# A minibinder for a Paracoccus permease

The target is a Paracoccus protein annotated as a permease, and the sequence shown may be only one domain of it.

Target sequence: MQEPEIDNGRPDGVLAEGPDGLSLPDLSDLMQAGVAGEGADHQIDPAFLTTRAALEKAWVDYAACDHRAAEAGFATTDAGRAAMAGMDRIQHRIRDIETGLAARPAGNLAELRLKIALLSLDGQLRPEFEAGVLADAMRLLAAREKG

Its binding site spans helices and loops. Hydrophobic side chains, including Trp59, Tyr62, Phe74, Met84 and Leu121, lie among charged and polar ones such as Glu56, Asp66, Gln91, Arg95 and Asp122.

The starting minibinder has 65 residues: MSEMEALAKLREEAAKAIAESKNKDEAKRRVERLIEKYLADFSEEDKAWYSKPYYKKIKDYFKRR

Predicted structure:
Amino acid sequence: MQEPEIDNGRPDGVLAEGPDGLSLPDLSDLMQAGVAGEGADHQIDPAFLTTRAALEKAWVDYAACDHRAAEAGFATTDAGRAAMAGMDRIQHRIRDIETGLAARPAGNLAELRLKIALLSLDGQLRPEFEAGVLADAMRLLAAREKG
Amino acid sequence: MSEMEALAKLREEAAKAIAESKNKDEAKRRVERLIEKYLADFSEEDKAWYSKPYYKKIKDYFKRR
């Protein structure tokens, strides 16, 4: 039975923009139930929160490095070139974090929502992560069908 | 133009394009055009790699506005 909340069909953040490539009819109901009831009863495994923090820090570091590259004139000085190389290293770190996150199964809707938000680019789930997110969603839907 | 110089030019002009744009969609269009201009000789893998941070930068820029 779907929740009666009139605006709960649109989860907040990246999920509100809808992950392209996810077309399961029951996915909306699953996300709706998670939003409505996820408070005290559904907790995100600390590993997901640690990953979110590491990803946020990496992007902050990237932006700081980008700023240093600009201040040093980008490719016109050794310091600028070193900062640009640093940006590349940080982006490799980001890729490693995202790859590990994609491989971690979501055990509940809150974790799935967080995973989708962190693996989306410009509000769209990146194609390379669609299969893993779909697998998570199908497993969670199957678990709900028994209840 | 060397790859490092192309990346630097893209960075500089993308920052201006984002600051001048009214919304995310305009910034995205303008930055994508700059990517094609400066990264034309890059492999598709490298284009995707160097493009990714600009989508994050656009998101962050318009989230605060």
């Amino acid at each position: 039975m779907q929740e009666p909340e009139i605006d709960n069909g649109r989860p907040d953040g990246v999920l509100a923009e809808g992950p392209d490539g996810l077309s399961l009819p029951d996915l909306s109901d699953l996300m709706q139930a998670g939003v409505a009831g996820e408070g005290a009863d559904h907790q995100i495994d600390p590993a997901f929160l640690t990953t979110r923090a590491a990803l946020e820090k990496a992007w902050v570091d990237y932006a700081a490095c980008d700023h240093r590259a600009a201040e040093a004139g980008f490719a016109t000085t050794d310091a600028g070139r070193a900062a640009m190389a640093g940006m590349d290293r940080i982006q490799h770190r980001i890729r490693d974090i995202e790859t590990g996150l994609a491989a971690r199964p979501a055990g509940n809707l809150a974790e799935l929502r967080l995973k989708i938000a962190l693996l989306s680019l410009d509000g769209q789930l990146r194609p390379e992560f669609e299969a893993g997110v779909l697998a998570d969603a199908m497993r969670l839907l199957a678990a709900r069908e028994k209840g | 133009m060397s790859e490092m110089e192309a990346l630097a030019k893209l960075r500089e002009e993308a920052a201006k394009a984002i600051a001048e744009s009214k919304n995310k969609d305009e910034a995205k269009r303008r930055v994508e055009r700059l990517i094609e201009k400066y990264l034309a000789d890059f492999s598709e893998e490298d284009k995707a790699w160097y493009s990714k941070p600009y989508y994050k930068k656009i998101k962050d820029y318009f989230k605060r506005r």

It meets the target mainly through its first and third helices. Each candidate carries mutations in the binder and is compared with the parent sequence, the best design up to that point. All structures and binding effects described here are inferred by computation, and none has been observed experimentally.

1. Glu12→Tyr + Lys56→Glu is predicted to weaken binding greatly. In the parent sequence, Glu12 grazes the target's Phe74 and Lys56 rests against its Trp59, whereas the candidate has no reliable docked position. Reversing a charge on this partly acidic surface is a plausible cause, but the two mutations cannot be judged separately.

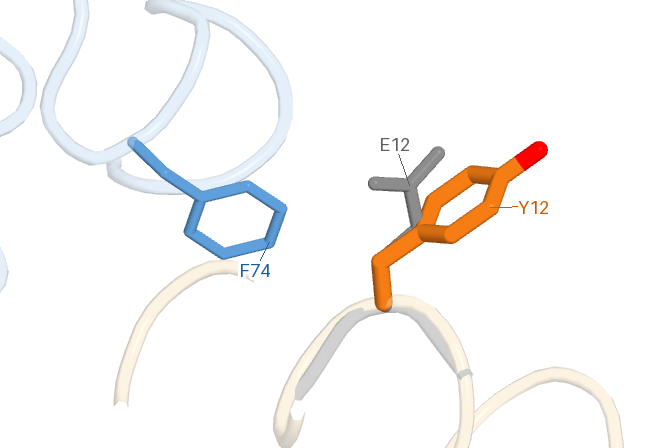
Glu12→Tyr beside target Phe74, with the old side chain in gray, the new one in orange and the target in blue. The close-ups each come from a single predicted structure, whose polar contacts are dashed; some don't hold up in repeat predictions, and the text doesn't count them.

2. Leu7→Met brings a predicted loss. Leucine, in the first helix, makes only glancing contact with the target's Met84, and methionine finds no lasting partner. So small a change in contact does little to explain the result.

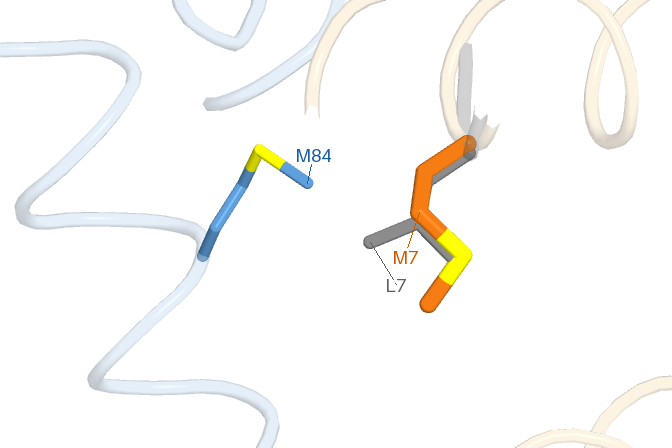
Leu7→Met with target Met84.

3. Leu7→Phe is also predicted to weaken binding. The ring does settle against the target's Met84, but the binder shifts and its Arg11 stops packing against the target's Asp66. A closer local contact may thus come at the expense of the fit elsewhere.

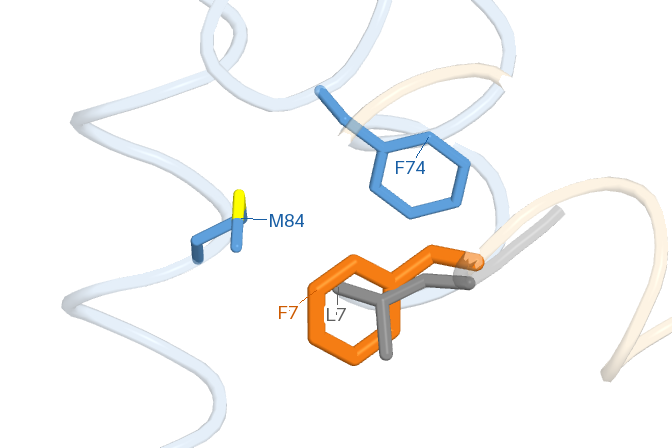
Leu7→Phe with target Phe74 and Met84.

4. Lys57→Asp gives a large predicted loss. The lysine, in the third helix, forms a salt bridge with the target's Asp66, and with aspartate there the binding mode becomes uncertain. The mutation removes a complementary charge and probably adds repulsion between carboxylates.

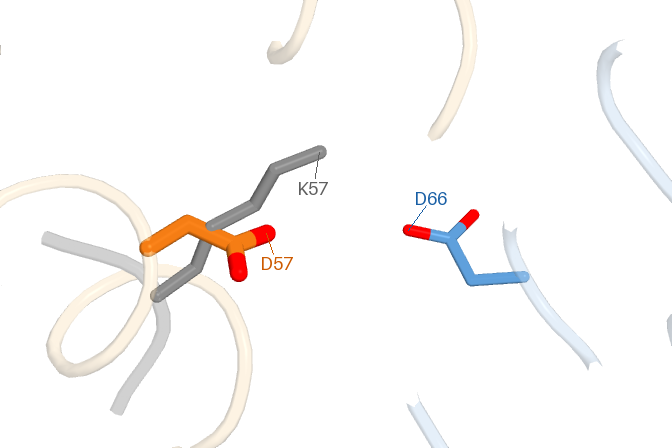
Lys57→Asp with target Asp66.

5. Leu7→Tyr + Trp49→Thr is predicted to weaken binding severely. Leu7 only brushes the target's Met84, but Trp49, in the third helix, lies against target Gln91, His92 and Arg95, with hydrogen bonds to Asp88 and, through backbone, Gln91. No dependable complex emerges, and the loss cannot be assigned to either mutation alone.

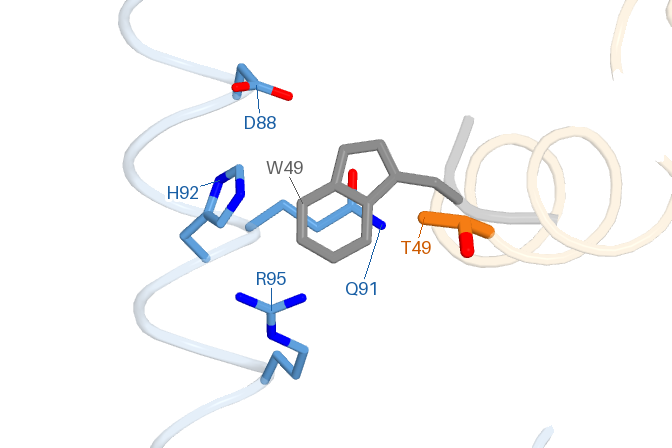
Trp49→Thr with target Asp88, Gln91, His92 and Arg95.

6. For Ala8→Tyr, the predicted loss is large. Alanine fits against the target's Phe74 and Met84, while tyrosine keeps only Met84. The binder moves: Arg11 and Glu12 pick up new contacts, but Met4 leaves target Ala75 and Met84, and Arg11 no longer packs against Asp66. The ring appears too bulky for this close approach of the first helix.

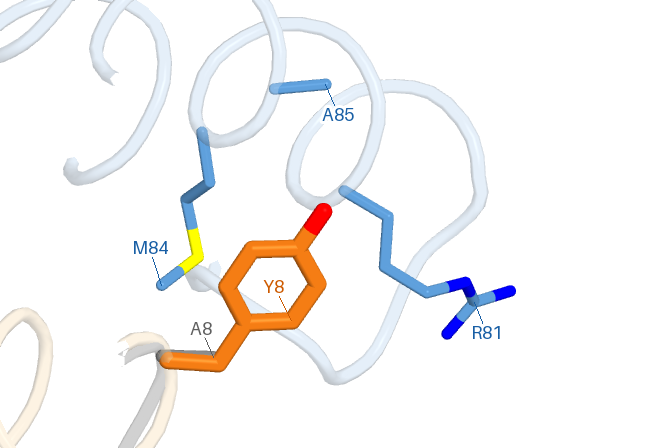
Ala8→Tyr with target Arg81, Met84 and Ala85.

7. Ala8→Trp + Arg11→Asn produces a steep predicted loss. The pair puts a large ring where alanine meets target Phe74 and Met84, and removes the arginine that lies along Phe74 and pairs with Asp66. Either change could account for the lack of a well-defined complex.

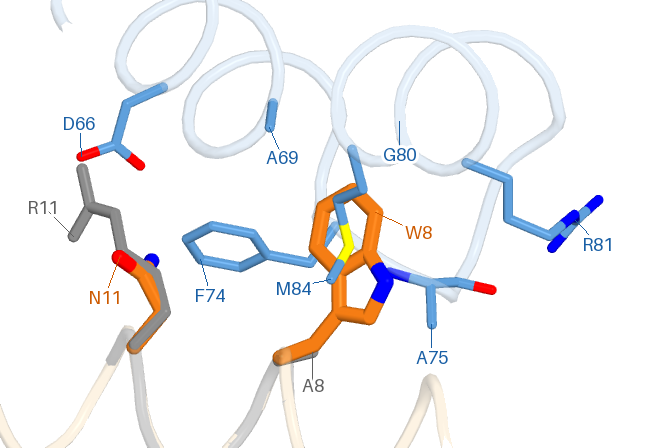
Ala8→Trp + Arg11→Asn with nearby target residues, including Asp66, Phe74 and Met84.

8. Lys56→Ala is predicted to weaken binding sharply. Lysine lies against the target's Trp59, and once it is truncated the binder cannot be placed with confidence. An indole ring can interact favorably with both a hydrocarbon chain and a positive charge, and alanine offers little of the first and none of the second.

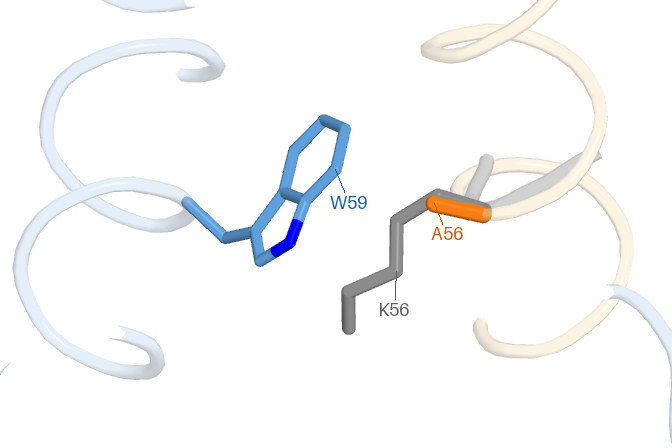
Lys56→Ala with target Trp59.

9. Leu7→Gln results in a predicted loss. Like leucine, glutamine just skims the target's Met84, and the binder's Met4 even gains a contact with target Arg81. The contacts do not explain why this candidate falls behind.

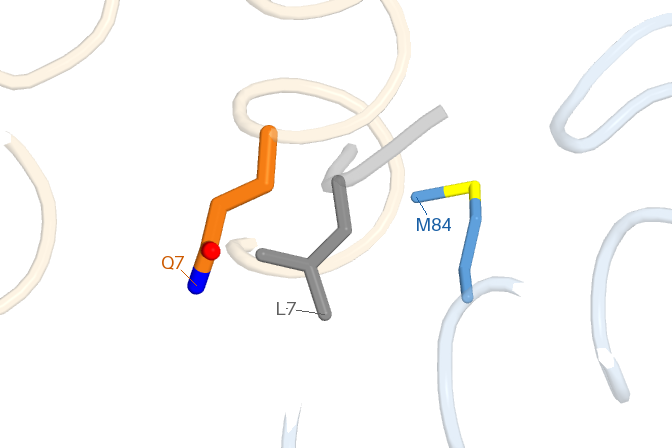
Leu7→Gln with target Met84.

10. With Arg11→Leu, a large loss is predicted. Arginine both packs against the target's Phe74 and forms a salt bridge with its Asp66, while the leucine candidate has no trustworthy docking arrangement. A hydrophobic side chain is apparently insufficient here without arginine's reach and charge.

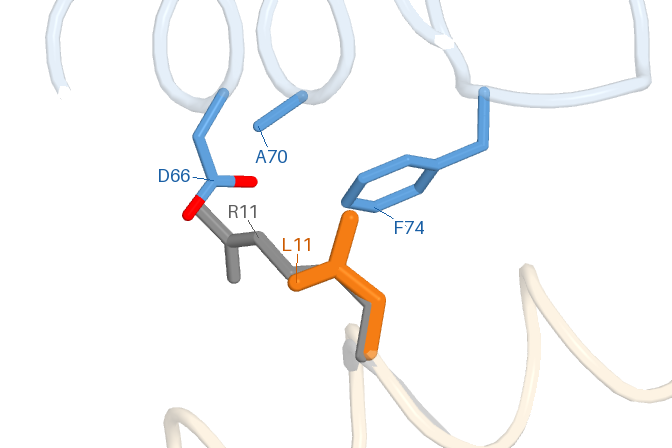
Arg11→Leu with target Asp66, Ala70 and Phe74.

11. Lys56→Met is predicted to weaken binding greatly. Methionine is nearly as long as lysine and could in principle cover the target's Trp59, yet the binder's placement is again unresolved. Together with the alanine result, this suggests that the position needs a positive charge.

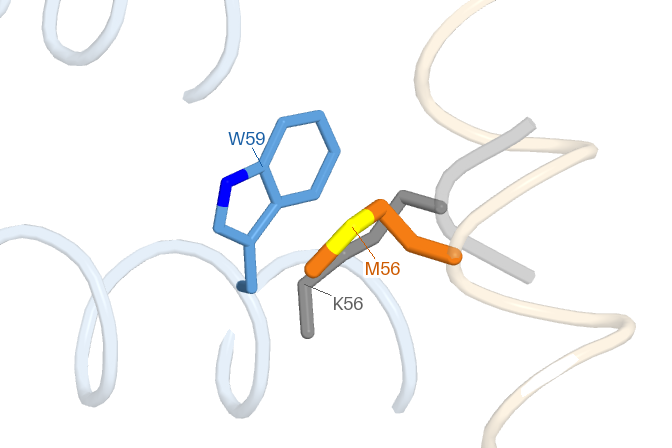
Lys56→Met with target Trp59.

12. Pro53→Asp leads to a heavy predicted loss. Proline nestles among the target's Trp59, Tyr62 and Gln91, and no convincing complex forms with aspartate. Burying a carboxylate against aromatic rings is likely to be costly, and proline's constraint on the backbone may matter too.

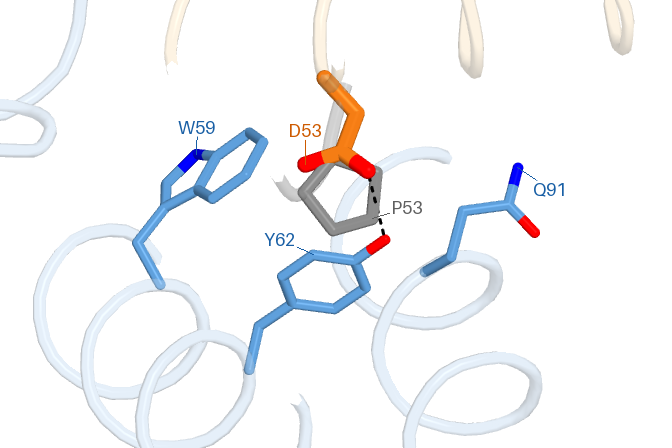
Pro53→Asp with target Trp59, Tyr62 and Gln91.

13. Ala48→Arg is predicted to strengthen binding. Neither residue at this third-helix position holds a steady target contact. The new contacts appear elsewhere, between binder Arg11 and target Met87, Glu12 and Phe74, and Lys52 and Leu121. The effect may therefore be indirect, and its mechanism is unclear. This candidate becomes the parent sequence.

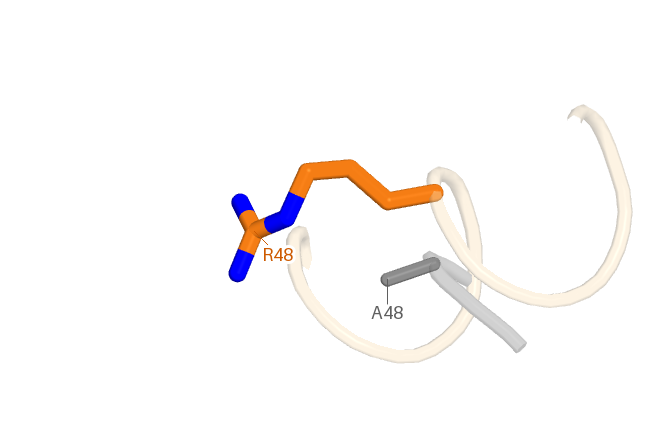
Ala48→Arg, with no target residue near enough to be drawn.

14. Lys56→Arg yields a predicted gain. Arginine keeps lysine's contact with the target's Trp59 and, as the binder shifts, adds a salt bridge with the target's Glu56. The longer, still positive side chain seems able to serve both partners, which fits the losses with neutral residues here. Arg56 joins Arg48 in the parent sequence.

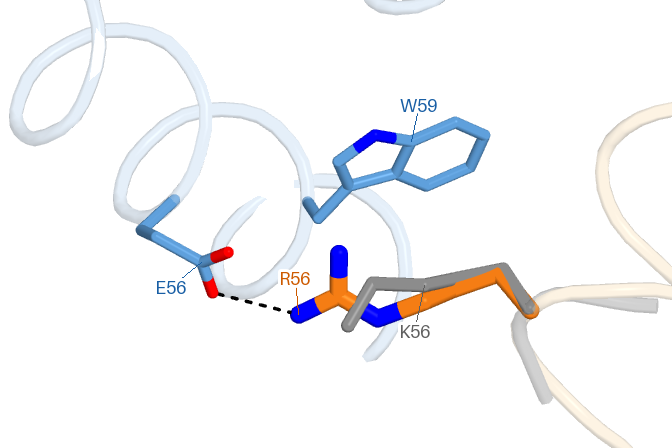
Lys56→Arg with target Glu56 and Trp59.

15. Trp49→Tyr leaves predicted binding essentially unchanged. Tyrosine still lies against target Gln91 and Arg95, and hydrogen-bonds to the backbone of Gln91 and His92 where tryptophan packed against both. In the shifted complex, binder Glu45 pairs with target Arg95 but also nears the like-charged Glu128. Contacts lapse between binder Ala8 and target Ala75, Lys52 and Arg126, and Pro53 and Gln91. These changes seem to cancel, and the parent sequence keeps Trp49.

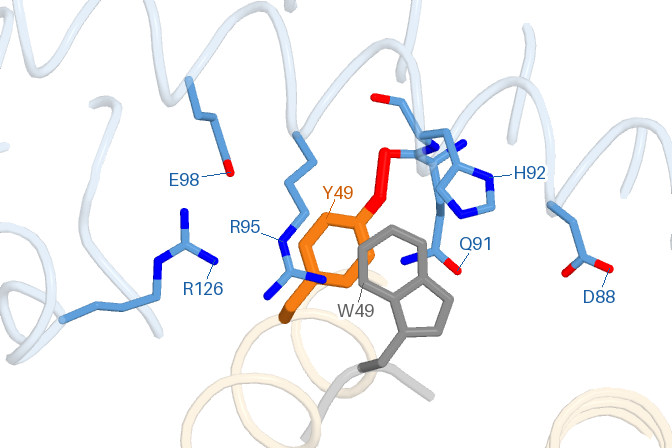
Trp49→Tyr with nearby target residues, including Gln91, His92 and Arg95.

16. Trp49→Thr + Ser51→Tyr is predicted to strengthen binding. Threonine gives up packing against target Gln91 and His92, but keeps the Arg95 contact and the backbone hydrogen bond to Gln91, adding a further hydrogen bond to that residue. Tyr51 reaches the target's Leu121, where serine had no stable contact. The binder shifts, shedding the same contacts at Ala8, Lys52 and Pro53 as in candidate 15, while its Asp46 pairs with target Arg95 and its Glu45 approaches Glu128. Neither mutation can be credited alone, although Thr49, also present in candidate 5, is evidently tolerated in this setting. Both are carried forward.

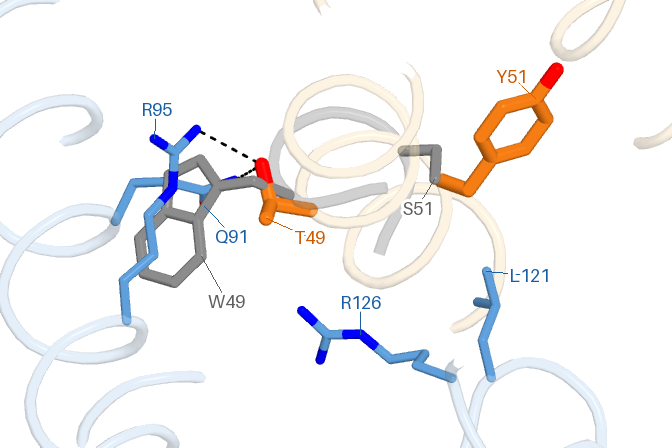
Trp49→Thr + Ser51→Tyr with target Gln91, Arg95, Leu121 and Arg126.

17. Lys57→Phe causes a large predicted loss. The ring cannot replace lysine's salt bridge with the target's Asp66, and the docking becomes indeterminate. Since a neutral residue fares badly here just as an acidic one does, the ion pair itself appears important. The parent sequence retains Lys57.

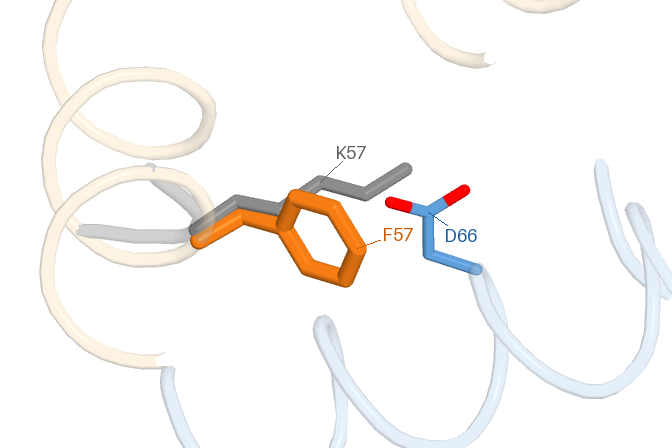
Lys57→Phe with target Asp66.

The best design overall is candidate 16, which carries Ala48→Arg + Trp49→Thr + Ser51→Tyr + Lys56→Arg. Its interface is modelled with confidence and shows a large predicted gain over the starting design.

Final sequence: MSEMEALAKLREEAAKAIAESKNKDEAKRRVERLIEKYLADFSEEDKRTYYKPYYRKIKDYFKRR

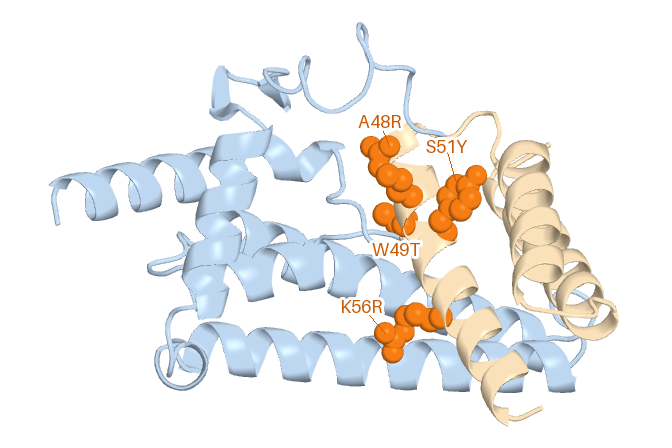
The final complex, with the target in pale blue, the binder in pale orange and the mutated side chains as orange spheres.

Against this target, the predictions favor a third helix that combines positive charges with close packing. Position 57 calls for a cation to meet the target's Asp66. Position 56 does best with arginine, which engages target Trp59 and Glu56, and compact Pro53 suits the aromatic surface of Trp59 and Tyr62. Position 49 need not be aromatic, since threonine hydrogen-bonded to target Gln91 is favored in combination with Tyr51 against Leu121. Arginine is preferred to alanine at position 48, and in the final model it touches target Leu121 and Pro127 and pairs with Glu128. That model also has salt bridges from binder Lys28, Asp46 and Lys52 to target Asp122, Arg95 and Glu98 respectively, though these positions are untested.

In the first helix, the predictions favor leucine at position 7, a small residue at position 8 against the target's Met84, and arginine at position 11, which in the final model lies along target Phe74, Met84 and Met87 and pairs with Asp88. They disfavor bulky rings at positions 7 and 8, an acidic residue at 53, and removal of the positive charge at 11, 56 or 57.